# Reading a nanobody interface on a CinA domain protein

The target is a CinA C-terminal domain-containing protein from Pseudomonadota. The site is mostly helical and mixes hydrophobic side chains with charged ones, many of them acidic.

Target sequence: MTDVELMQLSTEVGQHLLRLRATVTTVESCTGGWIAKVLTDIPGSSQWFERGFVTYSNEAKEELVGVTAASLDRFGAVSEQVVREMAEGARRLADANFALSISGIAGPDGGTAEKPVGTVWFGFAAVGRPTLTRQQVFSGDRETVRRQATAWALLTLRDHFLEN

Starting nanobody: QVQLQESGGGLVQPGGSLRLSCAASGFTLSLSNMNWVRQAPGEGREWVSSIFWFIDSTYYADSVKGRFTIARDNVKNTLYLLMDSLKSDDTAVYYCARGFVDGTPENIEYKSWGQGTQVTVSS

Co-folded model of the target and the binder:
């Protein structure tokens, strides 16, 4: 995924959000704000994106978006349950139609046998719908993992929520 | 609006070739998993080929492997199916179908379909 393709994708996402009169929020860990940056690259994006969260520690996940200590202790930050809670918390706090959450291991360190480097969990919360969760394992260096996760999150939001 | 419009079908003799096209509008085709699916008279739909965005890979049903080639043109926002060495068993309506980015070759779900183009292979 190139920067040009990310811009094309963000344009598509923004057009759908504008058509739906809908807003999106983000709560990012391993991507560090890259998804919010891509969303806001589009002129006029304040019409569909008002705020995002960067929760780069477990404490920030708890304090900013209401992830439970129990879920962090039991499943770890890179887990289905934590990204579900991140997305649902962010959507509620931002009063948005959609929220997407990302938590993962971009590398080069931090992987385990169960969660190797490149493991990323995604949450997708939407008004009136069950929260969707997904896991991917991306290959490549830290920048490549974060770039792929940014693209994949927006493509998945588009495919499951914005084109229906 | 997402729209898919197939073209390029027709009547061809066994051993012949055809190129099917699928013009896409309302989305960027190169940012989607794209598929060809066919339906012979009186039969269910049969998956033919896919091109996957994320893994940048092409996949083919065993019945067409080595004879058919899936391709796309990002400038024209168009998907192609190049069909060589056509057989009577290839007679069907061919559909262009858009999948979900989180789909896999083992579990393809389709979110939008074209209207189809008829391919008839007869002596």
């Amino acid at each position: 995924m190139t920067d040009v393709e990310l811009m094309q994708l963000s344009t598509e996402v923004g057009q759908h959000l504008l058509r739906l009169r809908a807003t999106v929020t983000t709560v990012e860990s391993c991507t560090g704000g890259w998804i919010a940056k891509v969303l806001t690259d589009i002129p006029g994006s304040s019409q569909w994106f008002e705020r995002g969260f960067v929760t780069y520690s477990n404490e920030a996940k708890e304090e900013l978006v209401g992830v439970t200590a129990a879920s962090l202790d039991r499943f770890g930050a890179v887990s289905e349950q934590v990204v579900r809670e991140m997305a649902e918390g962010a959507r509620r706090l931002a009063d948005a139609n959609f929220a997407l959450s990302i938590s993962g291991i971009a590398g080069p360190d931090g992987g385990t046998a169960e969660k190797p480097v490149g493991t990323v969990w995604f949450g997708f919360a939407a008004v009136g719908r069950p929260t969707l969760t997904r896991q991917q394992v991306f290959s490549g260096d830290r920048e490549t993992v974060r770039r792929q996760a940014t693209a994949w999150a927006l493509l998945t939001l588009r495919d499951h929520f914005l084109e229906n | 609006q997402v729209q898919l419009q197939e073209s390029g079908g027709g009547l061809v003799q066994p051993g012949g070739s055809l190129r099917l096209s699928c013009a896409a509008s309302g989305f960027t085709l190169s940012l989607s998993n794209m598929n060809w699916v066919r339906q012979a008279p009186g039969e269910g739909r049969e998956w033919v080929s896919s091109i996957f965005w994320f893994i940048d890979s092409t996949y083919y049903a065993d019945s067409v492997k080595g004879r058919f080639t899936i391709a796309r043109d990002n400038v024209k926002n168009t998907l192609y199916l190049l069909m060589d060495s056509l057989k009577s068993d290839d007679t069907a309506v061919y559909y262009c179908a858009r999948g979900f980015v989180d789909g896999t070759p083992e579990n393809i779900e389709y979110k939008s379909w074209g209207q189809g183009t008829q391919v008839t292979v007869s002596s």

All structures and outcomes here are computed, and none has been tested experimentally. Numbering is sequential along each chain, without an antibody scheme. Each step alters the binder and is compared with the parent sequence, the best design so far.

## Step 1: V to G at position 101

In the CDR3 loop, V101 rests against target L155, T156 and D159, with a backbone hydrogen bond to D159. What happens without its side chain?

Prediction: Computed binding goes down sharply, and no reliable pose emerges. Glycine probably leaves a gap and loosens the loop.

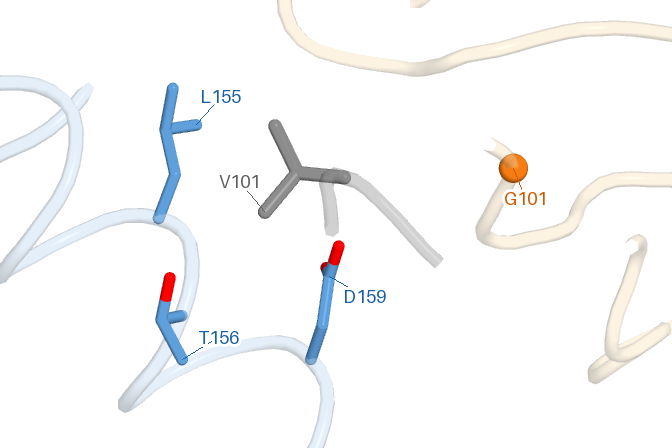
V to G at position 101 overlaid on the parent pose, with the old residue gray, the new orange, and target L155, T156 and D159 blue. Dashes in these pictures mark polar contacts in a single prediction; the text counts only contacts that most of the models share.

## Step 2: W to N at position 53, R to Y at 98, K to R at 111

W53 in CDR2 contacts target M1, A151 and L155. In CDR3, R98 forms salt bridges with target D159 and E163, and K111 engages both too. How do these three substitutions fare?

Prediction: Predicted affinity is far lower, with no dependable pose. Losing the large ring or R98's charge could be responsible, but neither is tested alone.

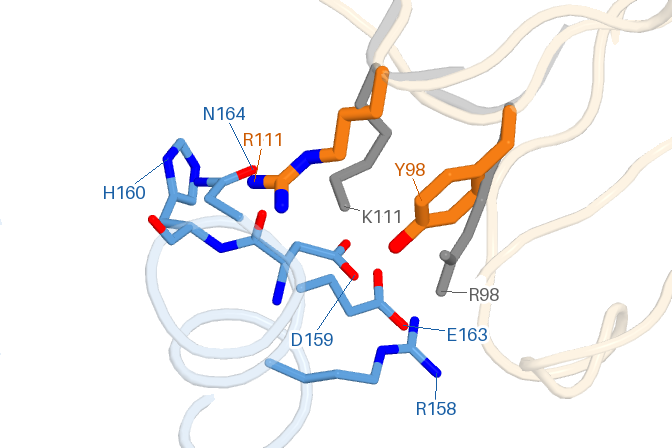
R to Y at position 98 and K to R at 111, overlaid on the parent pose near target D159 and E163.

## Step 3: L to K at position 31, S to D at 32, F to K at 54

In CDR1, L31 touches target M1 and L9, and S32 hydrogen-bonds to target R158. F54 in CDR2 meets target F138 and Q148. What do three new charges do?

Prediction: They are expected to reduce affinity greatly, and the binder's placement is uncertain. Burying charge may be costly, though the effects cannot be separated.

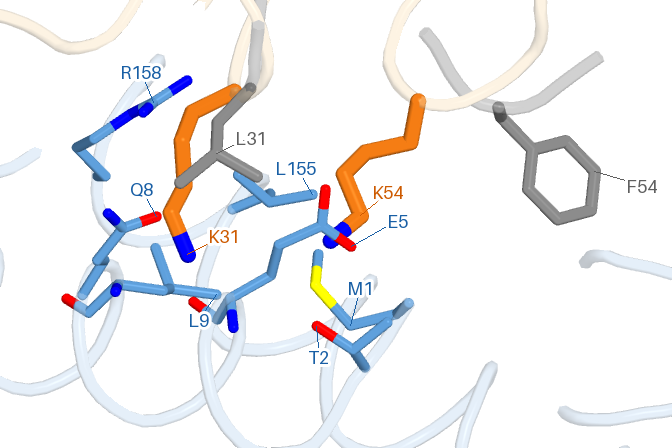
L to K at position 31 and F to K at 54, overlaid on the parent pose near target M1, L9 and L155.

## Step 4: L to I at position 31

Besides touching target M1 and L9, L31 hydrogen-bonds through its backbone to target R158. Does an isomer behave differently?

Prediction: Isoleucine is predicted to impair binding severely, leaving no trustworthy pose. Its branch next to the backbone may fit poorly.

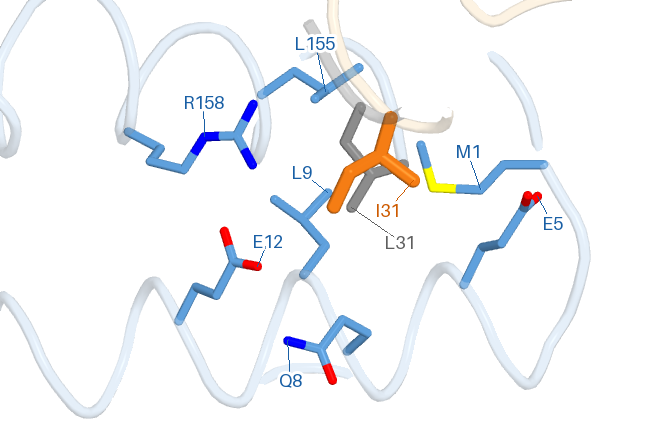
L to I at position 31, with target M1, L9 and R158.

## Step 5: T to H at position 28, F to D at 54

T28 in CDR1 hydrogen-bonds to target E12, while F54 lies against target F138 and Q148. What follows from replacing both?

Prediction: Computed binding goes up, and this becomes the parent sequence. H28 only grazes target E12 and D54 has no consistent partner, so the contacts do not explain the gain.

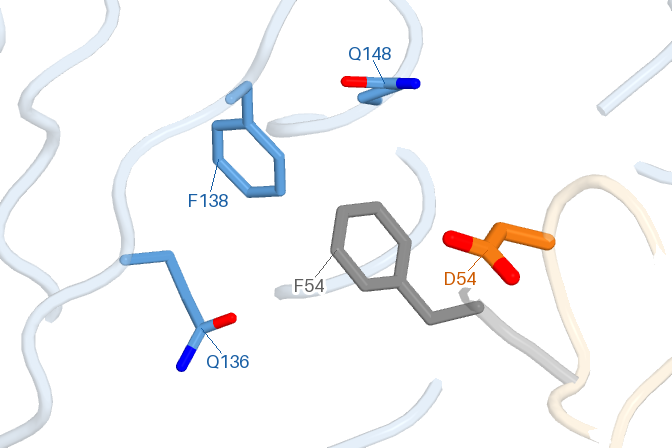
F to D at position 54, with target Q136, F138 and Q148.

## Step 6: V to L at position 101

V101 now sits against target W152, L155 and T156. What does one more carbon do?

Prediction: Predicted affinity is much lower, and the pose is unresolved. The space may be too tight for leucine.

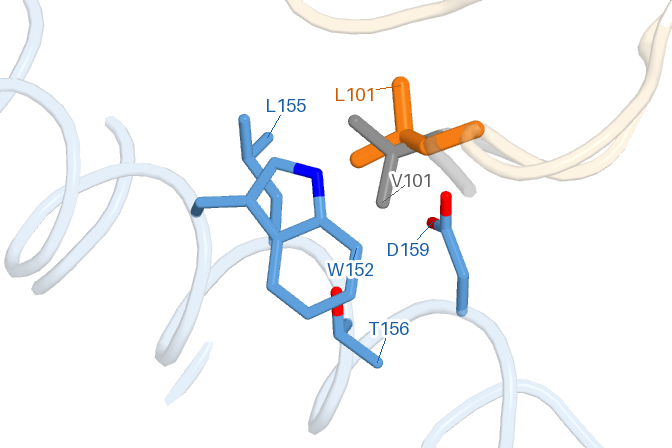
V to L at position 101, with target W152, L155 and T156.

## Step 7: G to S at position 99

G99 in CDR3 just brushes target D159. Does a small side chain matter here?

Prediction: Serine is expected to enhance affinity and is carried forward. It also just brushes D159, and binder K111 loses packing against target E163, so contacts offer no explanation. Serine might steady the loop.

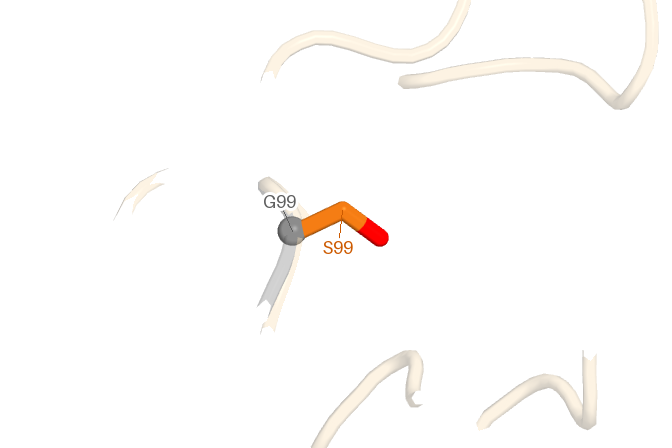
G to S at position 99, with no target residue near enough to draw.

## Step 8: V to L at position 101, alongside S99

In this parent sequence, V101 contacts target L155, T156 and D159. How does leucine fare here?

Prediction: Computed binding goes down steeply. L101 reaches target W152 and L155 but loses the backbone hydrogen bond to D159, suggesting that its bulk displaces the loop.

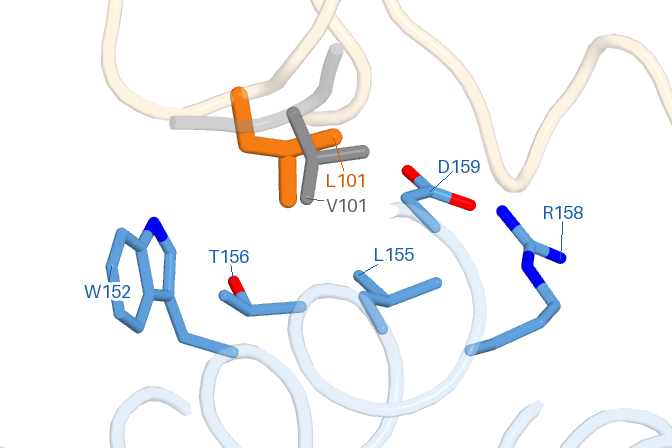
V to L at position 101, with target W152, L155 and D159.

## Step 9: L to I at position 31, alongside H28, D54 and S99

L31 now touches target M1, E5, Q8 and L9, and its backbone bonds to R158. What does isoleucine do in this setting?

Prediction: Predicted affinity is lower. I31 keeps those contacts, and binder H28 even gains hydrogen bonds to target E12. The cost may lie in finer details of shape.

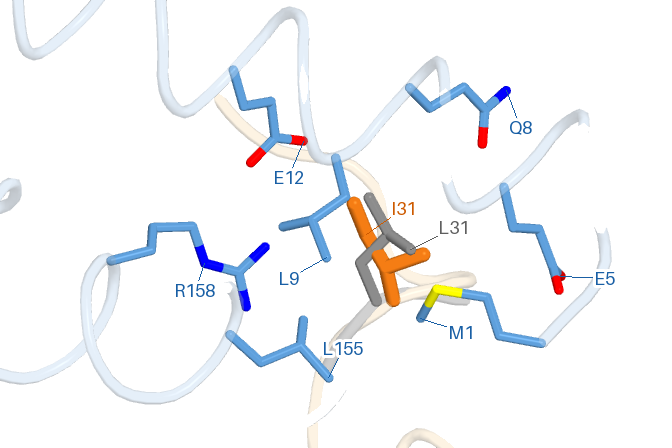
L to I at position 31, with target M1, E5, Q8 and L9.

## Step 10: H to T at position 28, L to F at 29, G to S at 103

H28 leans on target Q8, while L29 in CDR1 and G103 in CDR3 make no lasting contact. What comes of changing all three?

Prediction: The trio is predicted to improve binding and enters the parent sequence. T28 touches target L9 and hydrogen-bonds to E12, while F29 and S103 have no stable partners. Binder S30 and S32 gain hydrogen bonds to target E5 and R158, respectively. Binder L31 trades target Q8 and R158 for L155. CDR1 may be seated better, but no single substitution can be credited.

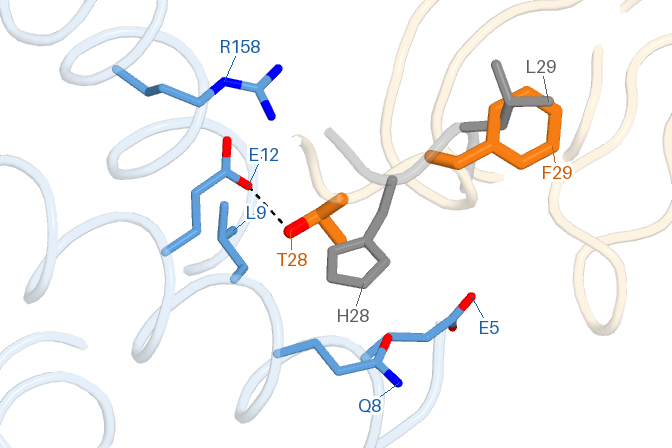
H to T at position 28 and L to F at 29, with target Q8, L9 and E12.

## Step 11: F to N at position 27, T to E at 28, W to I at 53

F27 in CDR1 skims target E12 and R158, and T28 bonds to E12. W53 spans target M1, F138, Q148, A151, W152 and L155. Which way does this combination go?

Prediction: It is expected to reduce affinity substantially. N27 gains a backbone bond to target Q8, but I53 retains only target L155, and E28 sits beside the like-charged target E12. Lost packing and repulsion are both plausible causes.

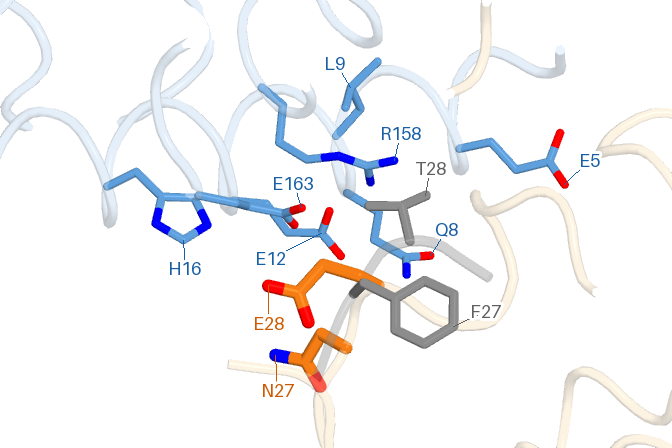
F to N at position 27 and T to E at 28, with target Q8, E12 and R158.

## Step 12: S to H at position 30, D to N at 102

S30 in CDR1 hydrogen-bonds to target E5. D102 in CDR3 forms a salt bridge with target R134, hydrogen-bonds to H160 and touches W152. How do other polar residues compare?

Prediction: Computed binding falls a long way, with no convincing pose. Neutral asparagine cannot form the salt bridge, though histidine's bulk may also contribute.

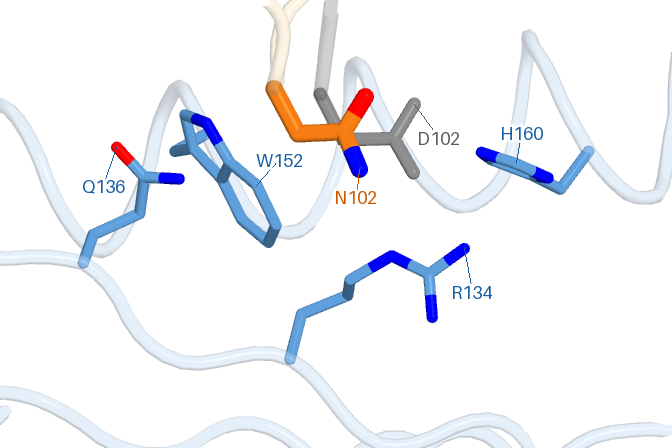
D to N at position 102, with target R134, W152 and H160.

## Step 13: L to E at position 31

L31 nestles among target M1, E5, L9 and L155, near R158. What does an acid do here?

Prediction: Predicted affinity is far lower. E31 gains a salt bridge with target R158 but approaches E12 and loses most of leucine's packing. Binder T28 and S30 also lose contacts. The new charge pair apparently cannot repay these costs.

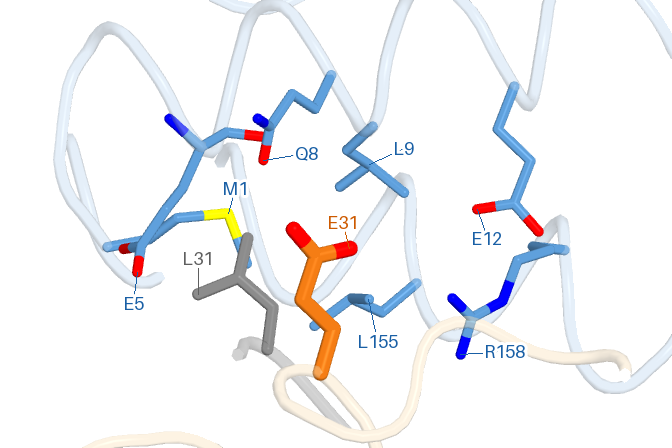
L to E at position 31, with target M1, E12 and R158.

## Step 14: I to E at position 55, D to G at 56

Neither CDR2 residue touches the target consistently. Do substitutions here register?

Prediction: They are predicted to impair binding greatly. The new residues also lack steady partners, yet binder T28 and S30 lose contacts with target L9, E12 and E5. The cause is unclear, though a reshaped CDR2 could shift CDR1.

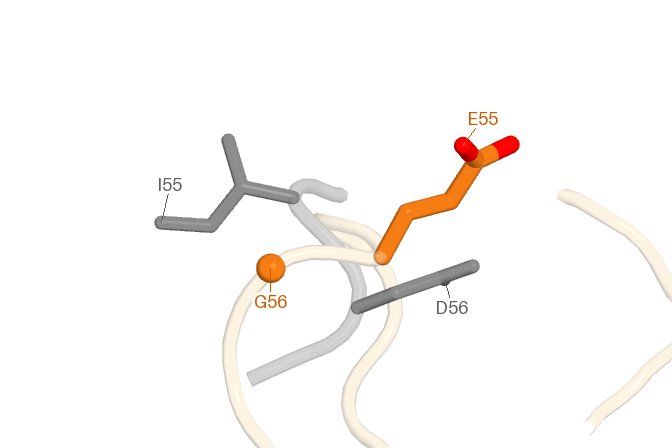
I to E at position 55 and D to G at 56, with the parent overlaid on the new pose and no target residue near enough to draw.

## Step 15: F to M at position 27, L to N at 31

F27 lightly touches target E12 and R158, while L31 meets target M1, E5, L9 and L155. What do methionine and an amide bring?

Prediction: Computed binding goes down markedly. M27 has no regular partner. N31 hydrogen-bonds to target R158 but packs only against L155, and binder T28 and S30 again lose contacts. Polar bonds seem a poor exchange for leucine's fit, although M27 may share the blame.

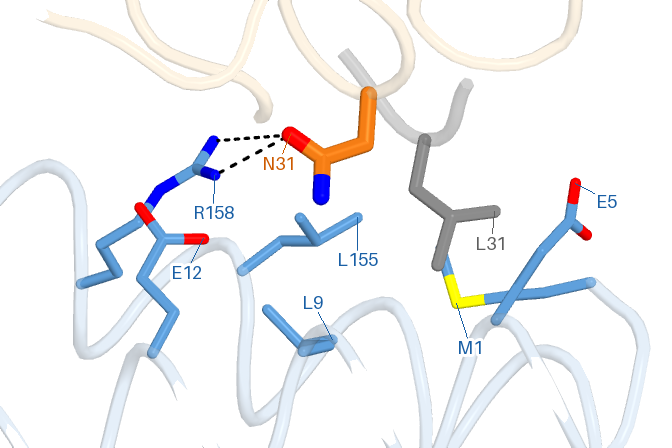
L to N at position 31, with target L9, L155 and R158.

## The final design and what the target wants

The best design comes from step 10, with far higher predicted affinity than the start. It carries L to F at position 29, F to D at 54, G to S at 99 and G to S at 103, with threonine back at 28.

Final nanobody: QVQLQESGGGLVQPGGSLRLSCAASGFTFSLSNMNWVRQAPGEGREWVSSIFWDIDSTYYADSVKGRFTIARDNVKNTLYLLMDSLKSDDTAVYYCARSFVDSTPENIEYKSWGQGTQVTVSS

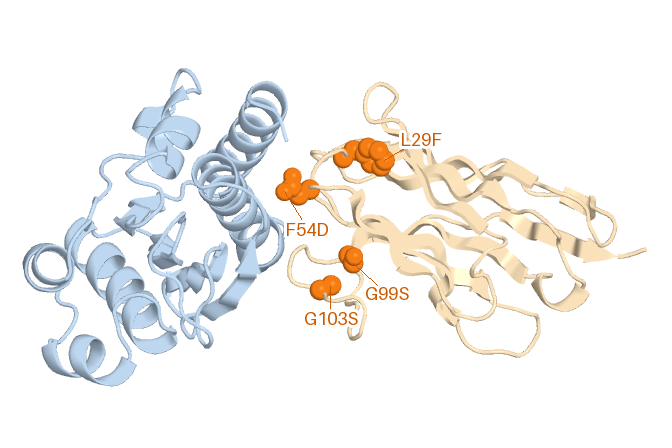
The final complex, with the target pale blue, the binder pale orange and side chains that differ from the start as orange spheres.

The predictions favor closely fitted hydrophobic side chains around target L155. The clearest cases are leucine at binder position 31, which outperforms isoleucine and glutamate, and valine at 101, which outperforms glycine and leucine. Tryptophan at 53 covers a broad patch, although it is only ever replaced alongside other residues.

Around this core, the favored design pairs binder T28 with target E12, S30 with E5, S32 with R158, D102 with R134, and R98 and K111 with E163. Binder D54 ends up hydrogen-bonded to the backbone of target M1. These pairings suggest small hydroxyl side chains in CDR1 and complementary charges in CDR3, where serine is also preferred to glycine at 99.

The predictions argue against resizing position 101, making 31 polar or branched near the backbone, and placing acids beside target E12. They also advise care at binder positions 55 and 56, where a paired substitution is costly despite the lack of steady target contact.